# Reading a minibinder interface on Spore-associated protein A

A tyrosine on one strand of Spore-associated protein A, from Streptosporangium, lies where two helices of a 92-residue minibinder meet the target. Around it are other aromatic rings, loops with accessible backbone and a few charges. All structures and binding effects here are predictions from modelled interfaces, not measurements.

Target sequence (possibly one domain): MKLRRMAAAGLITTATLAGGMVTAGPASAASYNGSCGSGYSVSHSVSSTTGTVFVTYNSSNGYNCAVAIANRRYSTAVQMSVWIRLSSNHQKYKSEDGKFHSYAGPVFLYGKNSCIDYRGMIAGAGAGANKVACG

Starting binder: ESPDDKIREFFRKLKQELFNPPDEEFVKIFDIYEEKMKKFLRNLPEDGLEYFDEQLDKFFEEIMEEFGDENKEVIEKYKKKFEKAFEERLNQ

Each step mutates the binder and is compared with the best design so far, initially the starting sequence.

## Step 1

Problem: Should I prioritize Asp5→Glu, Phe19→Tyr and Asp69→Glu together?

Solution: No, predicted binding falls. On binder helix 1, Asp5 forms a salt bridge with target Arg73, while Phe19 rests against target Tyr63 and Phe108. Asp69, on helix 3, has no lasting contact. The variant cannot be placed reliably, and no single mutation can be blamed.

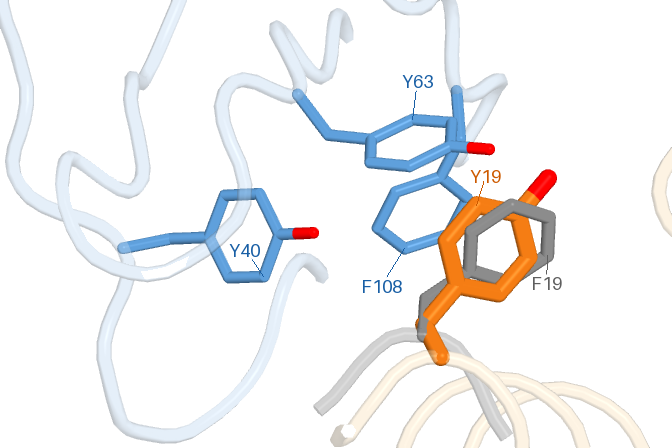
Phe19→Tyr overlaid on the earlier pose near target Tyr40, Tyr63 and Phe108, with the old side chain gray, the new orange and target residues blue. The close-ups each come from a single predicted structure, whose polar contacts are dashed; the description keeps to bonds found in a majority of the models.

## Step 2

Problem: With Asn20→Ser, does the binder hold onto the target any differently?

Solution: Yes, it is predicted to lose hold. Binder Asn20, in the loop after helix 1, hydrogen-bonds to target Ser38 and Asn58. The variant's pose is uncertain, but serine may be too short to bridge these partners.

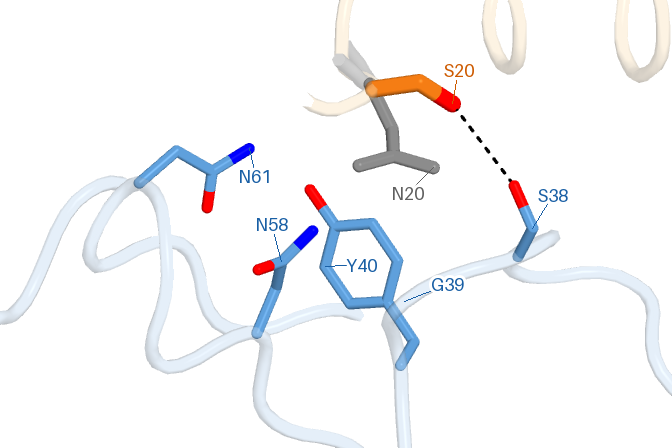
Asn20→Ser near target Ser38, Asn58 and Asn61.

## Step 3

Problem: Good or bad for binding: Lys15→Arg with Phe19→Leu?

Solution: Bad, by prediction. On helix 1, binder Lys15 hydrogen-bonds to the backbone of target Pro106 and lies against Phe108. Arginine is bulkier, and leucine lacks the ring that meets target Tyr63 and Phe108. Either might explain why no dependable pose emerges.

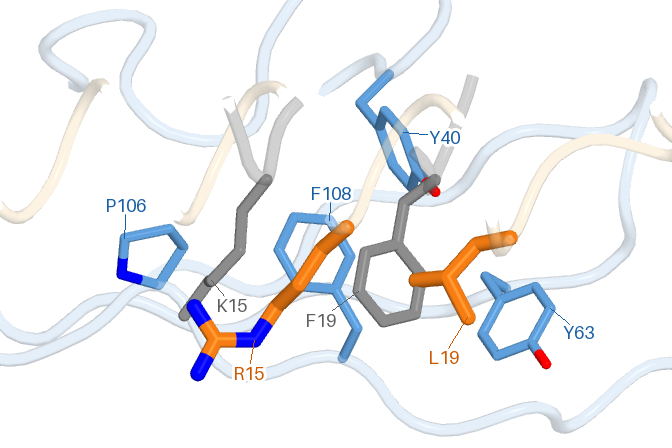
Lys15→Arg and Phe19→Leu near target Tyr63, Pro106 and Phe108.

## Step 4

Problem: Should I prioritize Asp5→Glu alone?

Solution: Not in this background, where predicted binding falls. Glutamate keeps the charge that pairs with target Arg73 and adds one carbon of reach. Its placement is unresolved, so the contacts do not explain the loss.

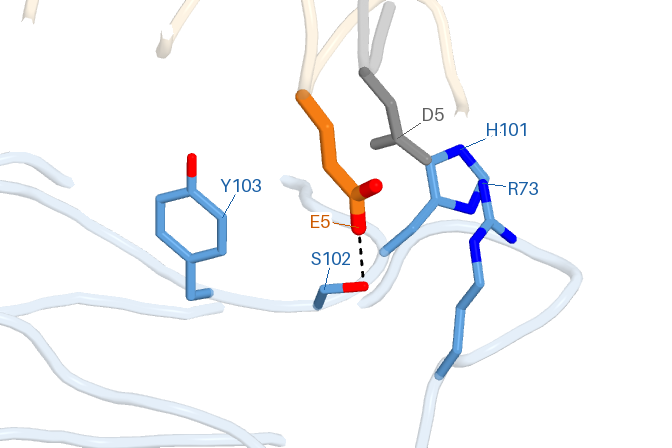
Asp5→Glu near target Arg73, His101 and Tyr103.

## Step 5

Problem: Does swapping in Arg8→Gln and Glu66→Ser change the binder's hold?

Solution: Yes, the predicted hold weakens sharply. Binder Arg8, on helix 1, pairs with target Glu96, leans against Phe100 and Tyr103, and hydrogen-bonds to the backbone of Tyr103 and Gly105. Binder Glu66, on helix 3, pairs with target Lys94 and hydrogen-bonds to Tyr63. Neutral replacements cannot form those salt bridges, which may be why the pose becomes unreliable.

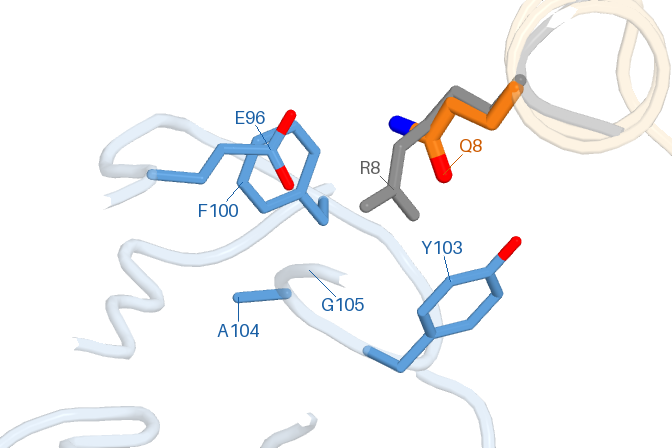
Arg8→Gln overlaid on the earlier pose near target Glu96, Phe100 and Tyr103.

## Step 6

Problem: Good or bad for binding: Arg8→Met, Glu66→Gly and Phe67→Ile?

Solution: Very bad, in the model. The same charges disappear, glycine may loosen helix 3, and binder Phe67, which only grazes target Tyr63, loses its ring. With three mutations and no trustworthy pose, the causes cannot be separated.

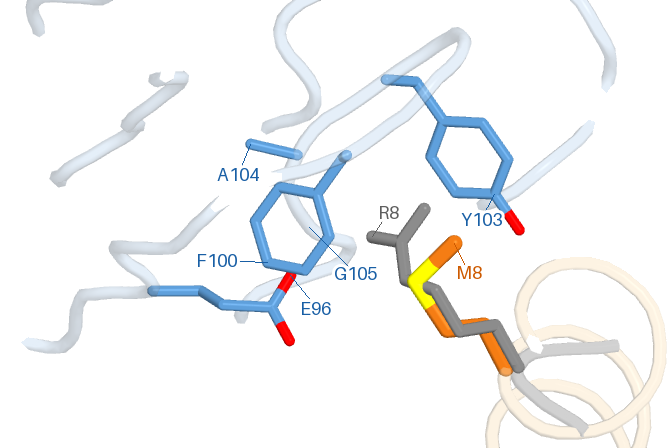
Arg8→Met overlaid on the earlier pose near target Glu96, Phe100 and Tyr103.

## Step 7

Problem: Should I prioritize Lys58→Ile with Phe67→Met?

Solution: No, predicted binding falls steeply. Both sit on binder helix 3, where Lys58 has no persistent target contact and Phe67 only a marginal one. That hardly explains why the variant finds no clear pose; the helix's own packing may be disturbed.

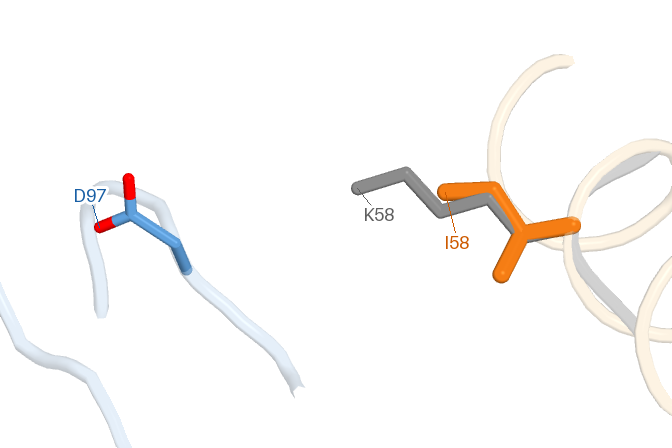
Lys58→Ile overlaid on the earlier pose near target Asp97.

## Step 8

Problem: With Glu35→Lys, does the binder hold on any differently?

Solution: Not really; the prediction is about the same. This position on binder helix 2 does not engage the target with either charge, which probably explains the tolerance. The mutation is not kept.

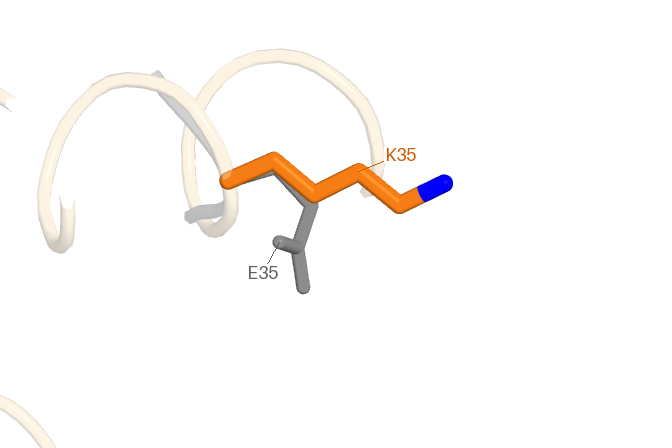
Glu35→Lys, with no target residue close enough to draw.

## Step 9

Problem: Good or bad for binding: Asn43→Lys?

Solution: The prediction is very bad. Binder Asn43, also on helix 2, has no regular target partner, yet the lysine variant cannot be positioned with confidence. The contacts offer no explanation.

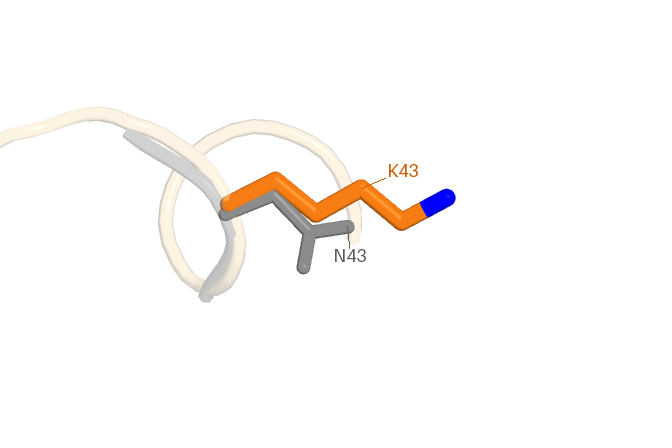
Asn43→Lys overlaid on the earlier pose, with no target residue close enough to draw.

## Step 10

Problem: Should I prioritize Asp5→Tyr?

Solution: No, expected binding drops greatly. A bulky neutral ring replaces the acid facing target Arg73. The pose is uncertain, but losing that salt bridge is a plausible cause.

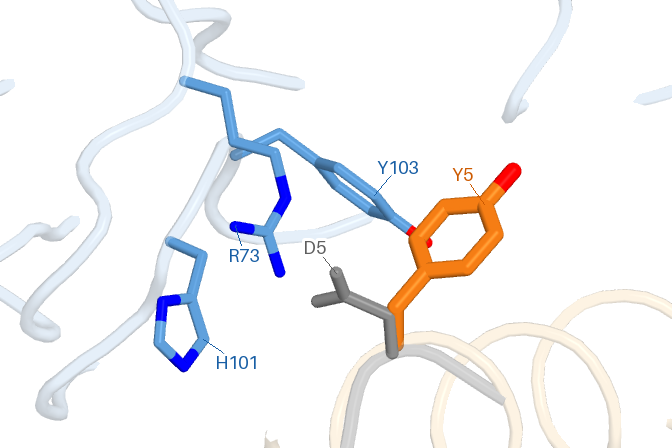
Asp5→Tyr overlaid on the earlier pose near target Arg73, His101 and Tyr103.

## Step 11

Problem: Does combining Ser2→Thr, Asp5→Glu and Phe19→Tyr change the hold?

Solution: Yes, the modelled hold weakens. Binder Ser2, in the opening loop, merely brushes target Arg73 and His101. All three mutations are conservative, yet no reliable pose results. Asp5→Glu alone already lowers the prediction in this background, so the other two remain hard to judge.

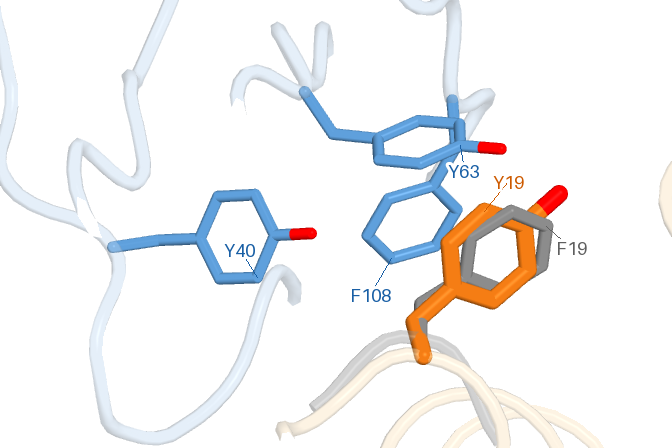
Phe19→Tyr overlaid on the earlier pose near target Tyr40, Tyr63 and Phe108.

## Step 12

Problem: Good or bad for binding: Ser2→Asn, Lys15→Val and Glu66→Lys?

Solution: Very bad, as computed. Valine cannot offer lysine's side-chain hydrogen bond to target Pro106, and binder Lys66 would face the like charge of target Lys94. Both are possible causes, but the pose is unresolved and no mutation is isolated.

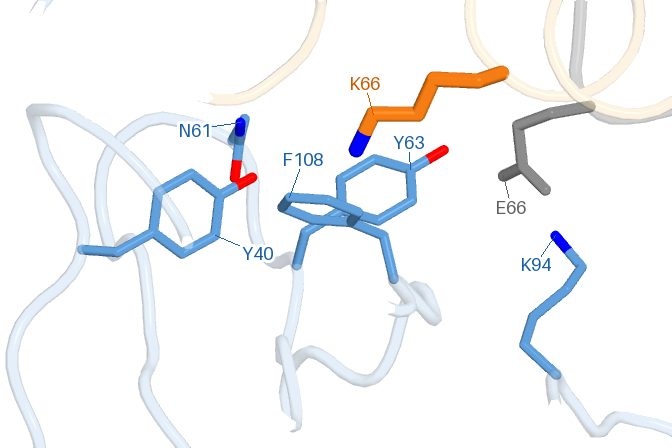
Glu66→Lys near target Tyr63, Lys94 and Phe108.

## Step 13

Problem: Should I prioritize Asp5→Ser?

Solution: No, predicted binding falls a long way, and the placement is doubtful. Small serine fares badly just as large tyrosine does, suggesting that the missing charge opposite target Arg73 matters more than size.

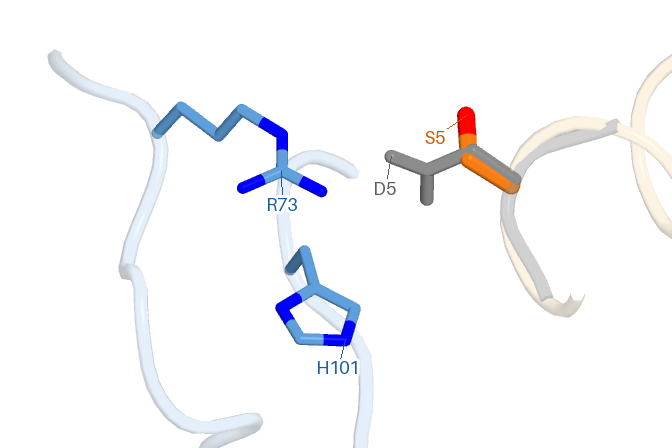
Asp5→Ser overlaid on the earlier pose near target Arg73 and His101.

## Step 14

Problem: With Phe19→Tyr and Glu25→Lys, does the binder hold on any differently?

Solution: Yes, it is predicted to hold on far better. Like phenylalanine, binder Tyr19 nestles against target Tyr63 and Phe108 and uses its backbone to hydrogen-bond with Tyr40 and Asn61. Binder loop position 25 makes no lasting contact before or after. The contacts therefore do not explain the gain, and neither mutation earns sole credit. Both enter the best design so far.

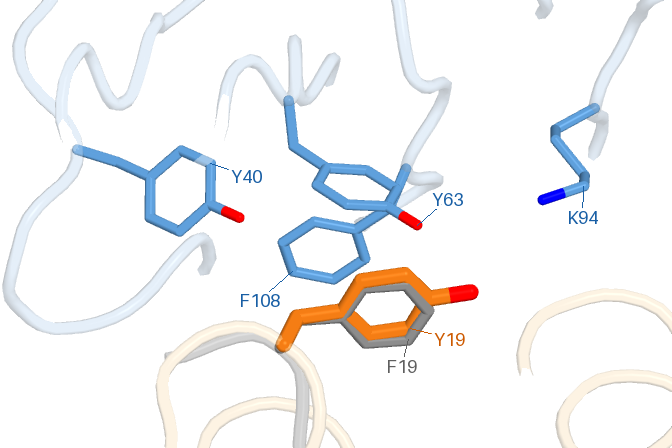
Phe19→Tyr near target Tyr40, Tyr63, Lys94 and Phe108.

## Step 15

Problem: Good or bad for binding: Pro3→Ser, Glu24→Ser and Phe86→Leu?

Solution: Good, by prediction. These binder positions lie in helix 1, a loop and helix 3, respectively, and none engages the target steadily in either form. The benefit may be indirect, through the binder's shape or charge. All three are carried forward.

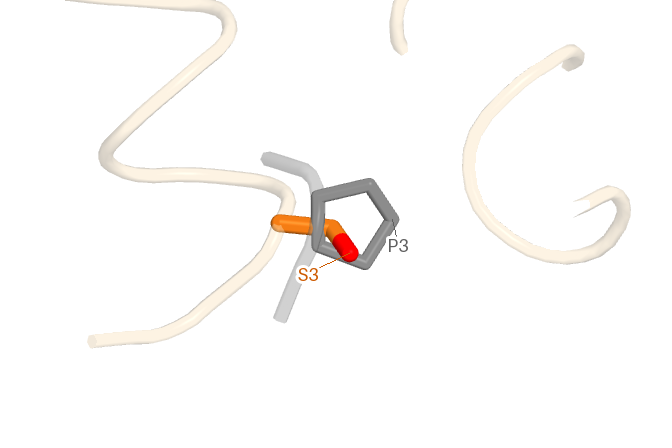
Pro3→Ser, with no target residue close enough to draw.

## Step 16

Problem: Should I prioritize Asp5→Glu in the current design?

Solution: Yes, predicted binding rises, and the mutation is kept. Aspartate here pairs with target Arg73 and rests against His101, and glutamate does the same. Its extra reach may suit the revised binder. The opposite result in step 4 shows that a mutation's effect can depend on the surrounding sequence.

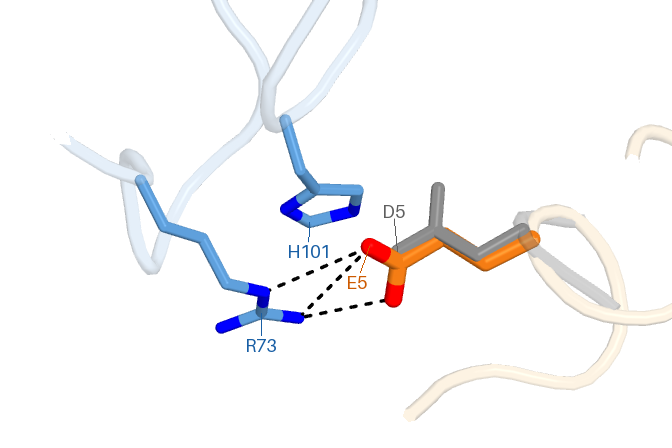
Asp5→Glu near target Arg73 and His101.

## Step 17

Problem: Does swapping in Glu5→Asn, Lys58→Ile and Phe67→Val change the hold?

Solution: Yes, the predicted hold is much weaker, with no settled pose. Binder Lys58 now pairs with target Glu96, so the variant gives up that charge as well as the acid facing Arg73. It also loses the ring that skims target Tyr63. Any of these could contribute.

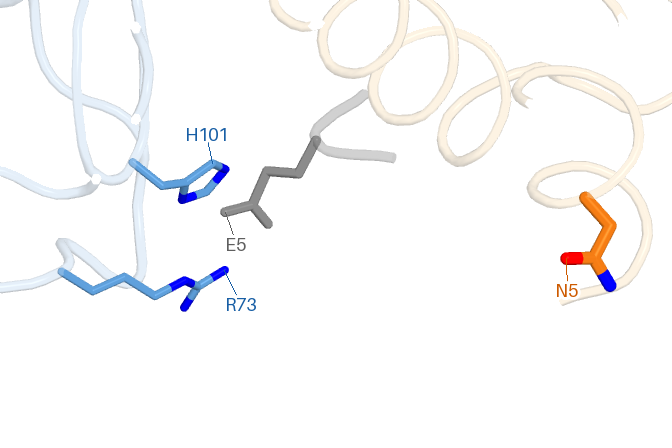
Glu5→Asn overlaid on the earlier pose near target Arg73 and His101.

## Step 18

Problem: Good or bad for binding: Glu5→Phe with Gln16→Lys?

Solution: Very bad, in the prediction. Binder Gln16, on helix 1, hydrogen-bonds to the backbone of target Ser35 and lies along Cys36 and Gly37. Lysine may fit that loop poorly, but the pose is uncertain, and losing the acid at position 5 could suffice.

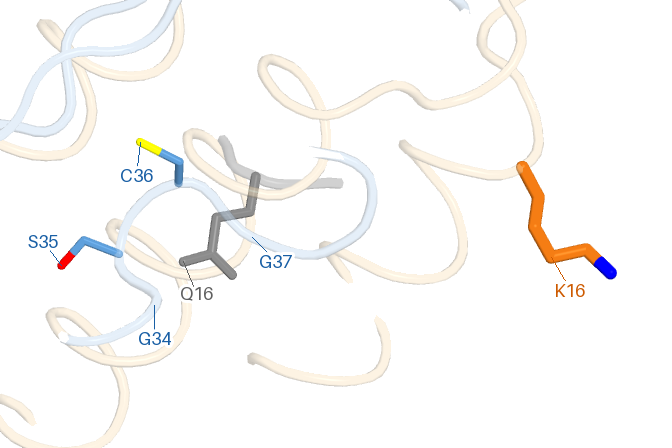
Gln16→Lys overlaid on the earlier pose near target Gly34, Ser35, Cys36 and Gly37.

## The resulting design

The best design overall comes from step 16 and carries Pro3→Ser, Asp5→Glu, Phe19→Tyr, Glu24→Ser, Glu25→Lys and Phe86→Leu. Its interface is modelled with confidence, and its predicted binding is far better than the starting design's.

Final binder: ESSDEKIREFFRKLKQELYNPPDSKFVKIFDIYEEKMKKFLRNLPEDGLEYFDEQLDKFFEEIMEEFGDENKEVIEKYKKKFEKALEERLNQ

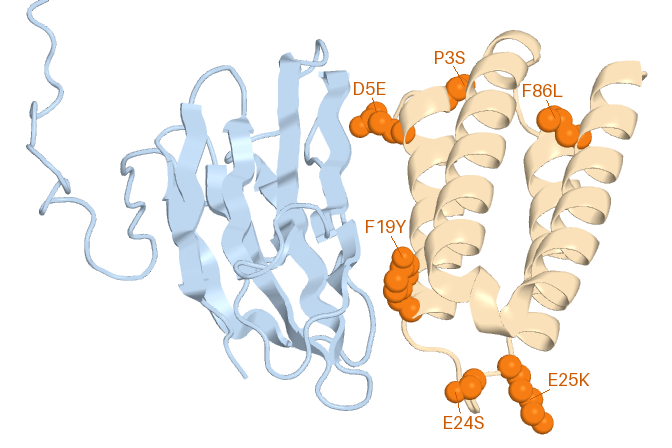
The final complex, with the target pale blue, the binder pale orange and side chains that differ from the start as orange spheres.

## What this target wants

The predictions favor an interface carried by binder helix 1 and supported by helix 3. The clearest preference is an acid at position 5 facing target Arg73, with glutamate ahead only in the revised background. The favored design also sets Arg8 and Lys58 against target Glu96, and Glu66 against target Lys94 and Tyr63, though these positions change only in combinations.

An aromatic ring at binder position 19 suits target Tyr63 and Phe108. Long polar side chains at Arg12, Lys15 and Gln16 lie along the target's loops and supply hydrogen bonds, though Arg12 is never varied. Binder Asn20 reaches target Ser38 and Asn58 and is preferred to serine.

The predictions argue against neutralizing or reversing the paired charges, and against shortening Asn20. They also urge caution with Phe67 and Asn43: every variant altering either fares far worse, despite their having little or no direct contact with the target.